The target was an alpha/beta hydrolase fold protein from Catenulispora: MPFTMSNGVRLAYDEAGTAGAGPAVVMTHGGLADRRMWDHQFHALAEHCRVVRYDMRGLGESEDSRGAFARCDDLLGLLDALDIERAILVGNSIGGAHSIEAALSAPERVSGLALICSGLTEYDWPAEMTTEVGHLIGDRVPPERLARYWDRSAESIDPADVAVLAEVNVSYMVAGPKRSLQDLDPAVRELALEMCRNNFMRDWSVPQYQERFLQPPIIDRLRDIAVPTLIVNGVHDPSAIQEIADLMAVRIPRVTRVDLEAGHLPPMEAPEETTRVLLEFIAALL

The starting design was a 90-residue minibinder: GPTFAELYEGMSEEEKQKYLKILDEILDKYPDNLDKFDASEYSRDALRAIVAVAMVEVAKTPPDSPANRKRRALLRFLMDIILIYLYMPY

The site combined a largely helical stretch of the target, from Trp125 to Ser153, with a patch around Leu165, Asn169 and Phe200. The binder laid its fourth helix along this surface, with its N-terminus beside the target's Asp151 and its C-terminal tail near the target's Trp125. All structures and outcomes described here were computed, and none was measured in an assay. Each mutant was built on, and compared with, the incumbent, the best design up to that point.

Under Phe4→Leu and Asp80→Leu, predicted affinity for the target held steady. In the binder's first helix, Leu4 kept the packing on the target's Trp150 and Asp151 and the backbone hydrogen bond to Asp151, but no longer reached Ala147. In the fourth helix, Leu80 rested against the target's Ala127 and Thr130, where aspartate had only grazed the surface. A small loss may have offset a small gain, and the starting design stayed.

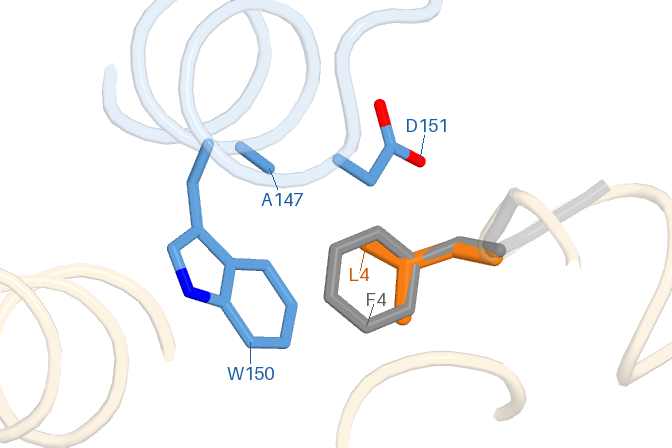
Phe4→Leu beside the target's Ala147, Trp150 and Asp151, with the old side chain gray, the new one orange and target residues blue. Here and below, any dashes link polar atoms that lie close in one sampled model; the text counts only contacts that most of the models share.

The Thr3→Tyr mutant's predicted binding fell far short of the incumbent's. Thr3, in the binder's opening loop, had nestled against the target's Asp151 and Ser153. With tyrosine, no reliable placement emerged, so the cause was uncertain, though the ring may have been too bulky.

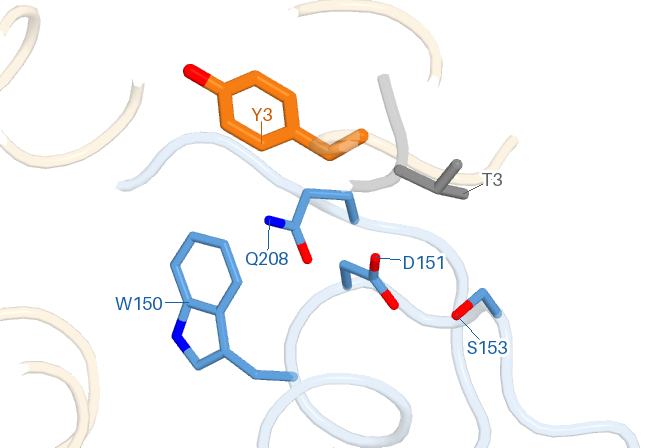
Thr3→Tyr with the target's Trp150, Asp151, Ser153 and Gln208.

With Leu86→Tyr, the complex was predicted to form more readily. Both residues, late in the fourth helix, lay against the target's Trp150, although tyrosine gave up a backbone hydrogen bond to it. The binder shifted, so that its Arg72 formed a salt bridge with the target's Glu144 and its Arg76 hydrogen-bonded to the backbone of the target's Val141. An aromatic partner may have suited the tryptophan, or the benefit may have come from the new seating. This mutant became the incumbent.

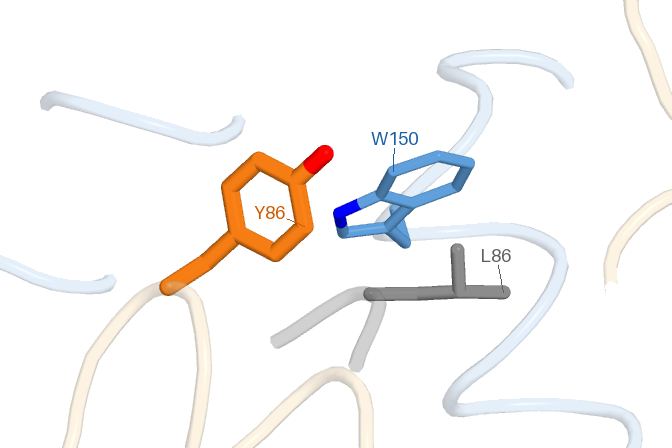
Leu86→Tyr at the target's Trp150, with the old binder laid onto the new pose.

The mutant carrying Asp80→His and Ile84→Thr was expected to keep the incumbent's affinity. His80 leaned on the target's Ala127 and Thr130, whereas Thr84 withdrew from Trp125, Met129 and Val133 and only brushed Thr130. The binder moved, exchanging its Arg72 salt bridge for a hydrogen bond from its Gly1 backbone to the target's Gln208. The pair was not kept.

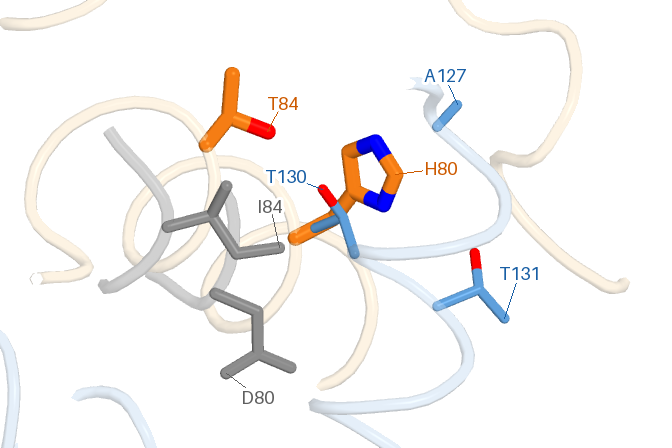
Asp80→His and Ile84→Thr near the target's Ala127, Thr130 and Thr131, with the old binder laid onto the new pose.

Under Ile84→Thr alone, predicted affinity went down. Isoleucine had covered a mostly hydrophobic patch formed by the target's Trp125, Met129, Thr130 and Val133. The smaller, more polar threonine again hardly reached Thr130, and the binder shifted. The lost nonpolar packing was the likely cost.

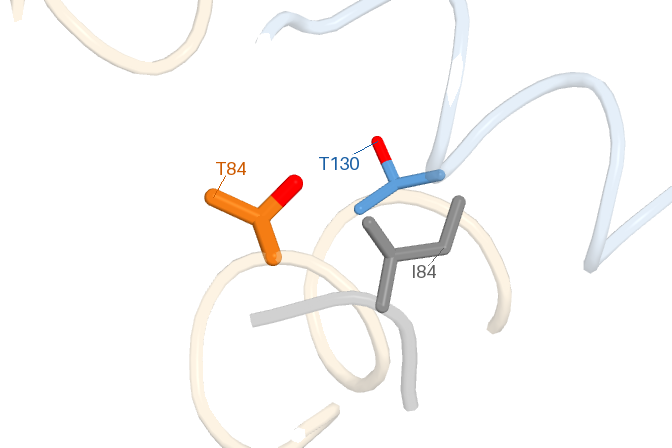
Ile84→Thr by the target's Thr130, with the old binder laid onto the new pose.

Modelled binding of the lone Asp80→His mutant paralleled the incumbent's. Histidine replaced the aspartate's glancing contacts with packing on the target's Ala127 and Thr130, but in the shifted pose the binder's Phe4 left Trp150 and its Arg72 left Glu144. These changes apparently balanced, and the incumbent stood.

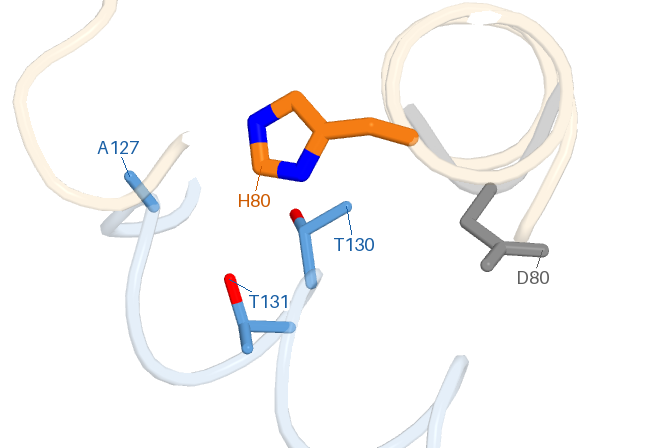
Asp80→His near the target's Ala127, Thr130 and Thr131, with the old binder laid onto the new pose.

When the binder underwent Tyr87→Lys, the computed complex formed far less readily. At the end of the fourth helix, Tyr87 had packed on the target's Phe200, Asp203 and Trp204 and hydrogen-bonded to the latter two. Lysine made a salt bridge with Asp203 and a hydrogen bond to the Asn199 backbone, but lost Trp204 altogether. An ion pair seemed a poor substitute for a ring among aromatic neighbours.

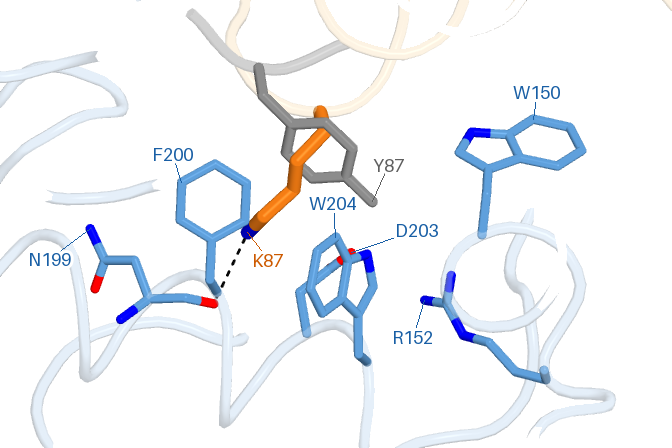
Tyr87→Lys among the target's Trp150, Asn199, Phe200, Asp203 and Trp204.

The mutant combining Ala5→Glu and Ile84→Thr was predicted to lose much of its affinity. Position 5, in the first helix, had no lasting contact with the target in either form. Thr84 retained only the target's Trp125, and the binder's Met79 came away from Pro143 and Leu146. This fitted the earlier cost of threonine, though the pairing left open why the drop was steeper.

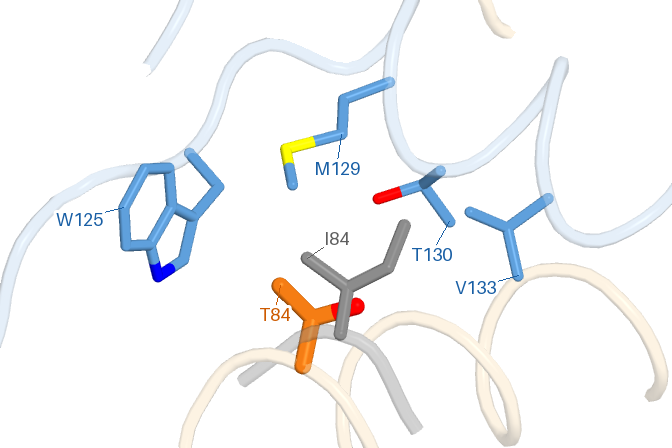
Ile84→Thr facing the target's Trp125, Met129, Thr130 and Val133.

Under Thr3→Ile and Phe77→Tyr, predicted affinity fell sharply. Ile3 still touched the target's Asp151 but not Ser153. In the fourth helix, Phe77 had lain on the target's Ala127 and Thr130, while Tyr77 found no stable contact. Removing a hydroxyl from the polar spot or adding one at the packing surface could each have been responsible.

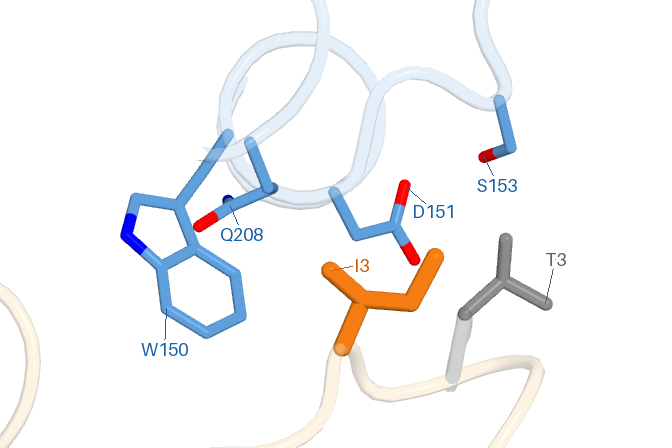
Thr3→Ile with the target's Trp150, Asp151, Ser153 and Gln208.

The Ile82→Tyr mutant's computed binding matched the incumbent's. Both side chains reached from the fourth helix to the target's Trp150, so the ring found no new partner. Elsewhere, the binder's Phe77 gained the target's Thr131, but its Asp38 came close to the like-charged Asp124. The position appeared to tolerate bulk without rewarding it, and isoleucine stayed.

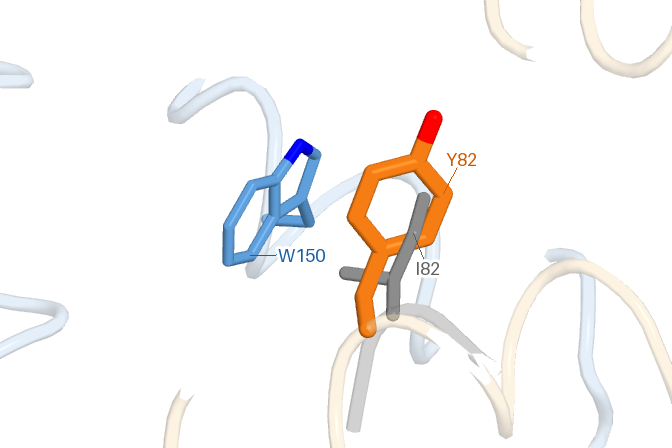
Ile82→Tyr against the target's Trp150.

With Tyr90→Trp, the complex was expected to form much less readily. The binder's terminal tyrosine had packed on the target's Ile94 and Trp125, its backbone hydrogen-bonded to Gly31, Ser93 and Ile94. Tryptophan lay against Met129 and Met173 instead and hydrogen-bonded to Asn169, while the Gly31 bond disappeared. The larger ring probably did not fit where tyrosine had sat.

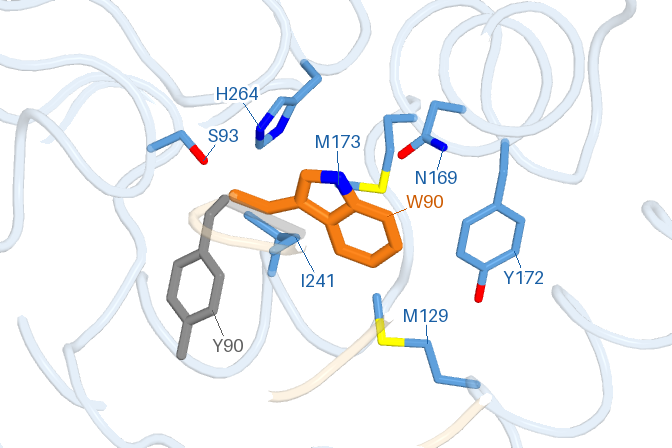
Tyr90→Trp among the target's Ser93, Met129, Asn169, Tyr172, Met173 and His264.

The Met88→Ile mutant suffered a large loss of predicted affinity. From the binder's tail, methionine had extended to the target's Val133, Val168, Asn169 and Tyr172. Isoleucine reached only Met129 and Val133, and the binder's Met79 lost Pro143 and Leu146. Both residues are hydrophobic, so length and flexibility probably made the difference.

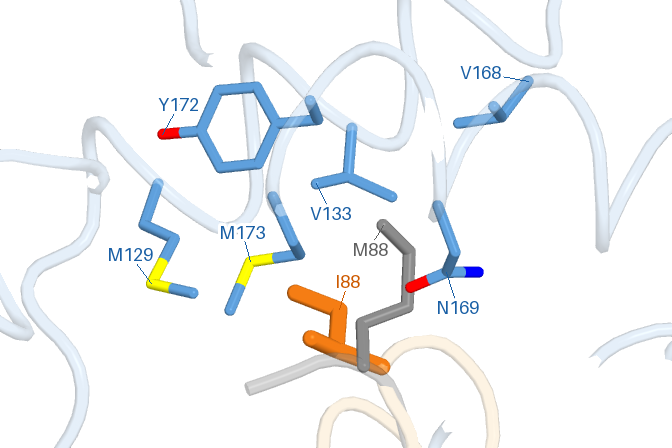
Met88→Ile with the target's Met129, Val133, Val168, Asn169 and Tyr172.

Under Ser65→Thr and Asp80→His, predicted affinity went up. Loop position 65 made no persistent contact with the target before or after. The binder shifted, and this time His80 packed on the target's Ile137 and Pro143 and hydrogen-bonded to the Val141 backbone, a setting suited to a ring that can donate a hydrogen bond. The binder's Asp35 also switched its hydrogen bond from the target's Thr131 to His135. Histidine alone had brought no gain, so the benefit belonged to the pair, although the contacts did not explain threonine's part. Both mutations entered the incumbent.

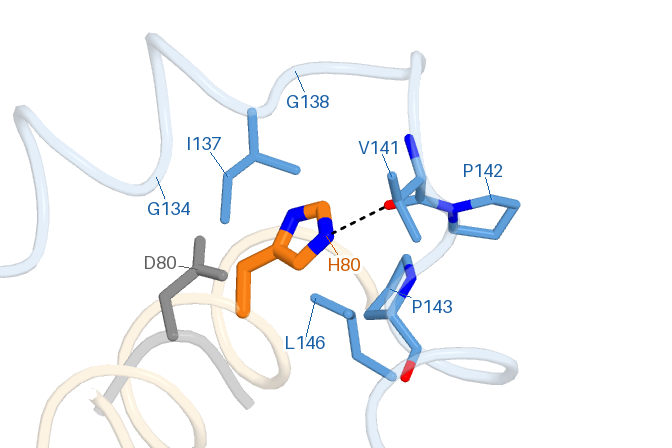
Asp80→His beside the target's Gly134, Ile137, Val141, Pro143 and Leu146.

Predicted binding of the Ala5→Glu mutant was level with the new incumbent's. Neither residue engaged the target, and the mutation was not retained. Although the background had changed, this suggested that glutamate by itself had not caused the earlier drop seen with Thr84.

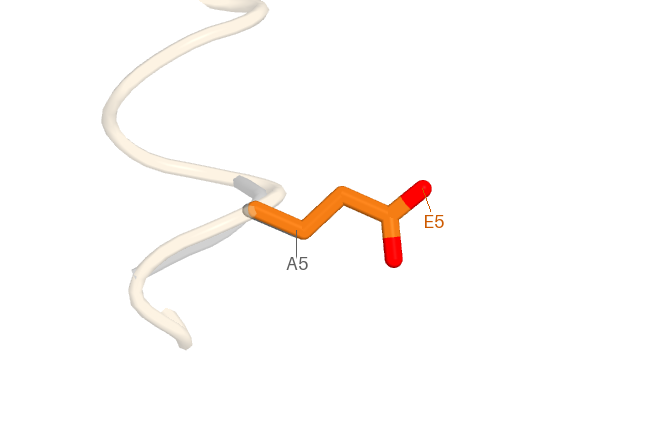
Ala5→Glu, with no target residue close enough to be drawn.

When the binder underwent Ile81→Asp and Leu83→Phe, the modelled complex formed far less readily. Ile81 had packed on the target's Thr130 and Thr131, and aspartate kept only Thr130. Leu83 had sat against the target's Leu146 and Ala147, whereas phenylalanine lay on Trp150. The binder shifted and lost its hydrogen bonds to Gln208 and His135. A charge on the helix's packing face, an oversized ring or both may have unseated it.

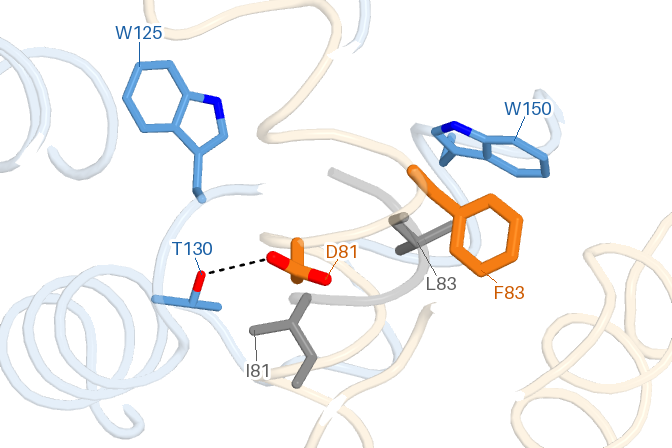
Leu83→Phe and Ile81→Asp near the target's Trp125, Thr130 and Trp150, with the old binder laid onto the new pose.

The best design carried Ser65→Thr, Asp80→His and Leu86→Tyr, and was predicted to bind far better than the start, with a confidently modelled interface. Its sequence was: GPTFAELYEGMSEEEKQKYLKILDEILDKYPDNLDKFDASEYSRDALRAIVAVAMVEVAKTPPDTPANRKRRALLRFLMHIILIYYYMPY

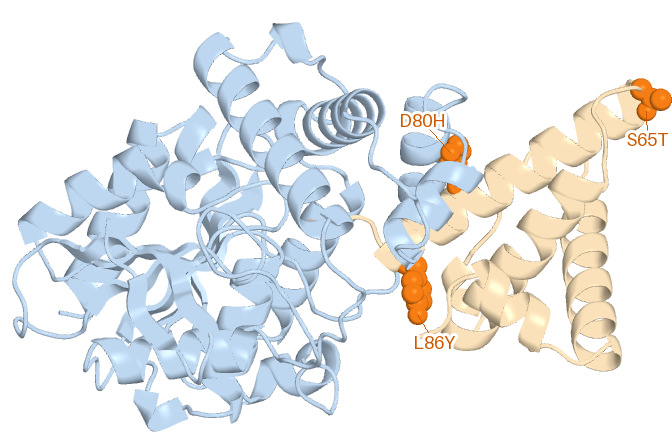
The whole final complex, with the target pale blue, the binder pale orange and the side chains that differ from the start as orange spheres.

The predictions favored a binder whose fourth helix presented a largely nonpolar face to the target's Thr130–Trp150 stretch. Ile84 supplied hydrophobic bulk by Val133 and Ile137, flanked by Phe77, Ile81 and Leu83, which were changed only in pairs. His80, when accompanied by Thr65, offered packing and a hydrogen bond near the target's Val141. Tyrosine was preferred to leucine at binder position 86, perhaps for its effect on the pose, since it had no steady contact in the final complex. The predictions also favored an aromatic Tyr87, a long, flexible Met88, a Tyr90 tucked against the target's Ile94 and Trp125, and a small, polar Thr3 by Asp151 and Ser153. Binder positions 5 and 82 tolerated the changes tried. The things to avoid were added bulk at 3 or 90, a smaller polar residue at 84, lysine at 87 and a short, branched side chain at 88.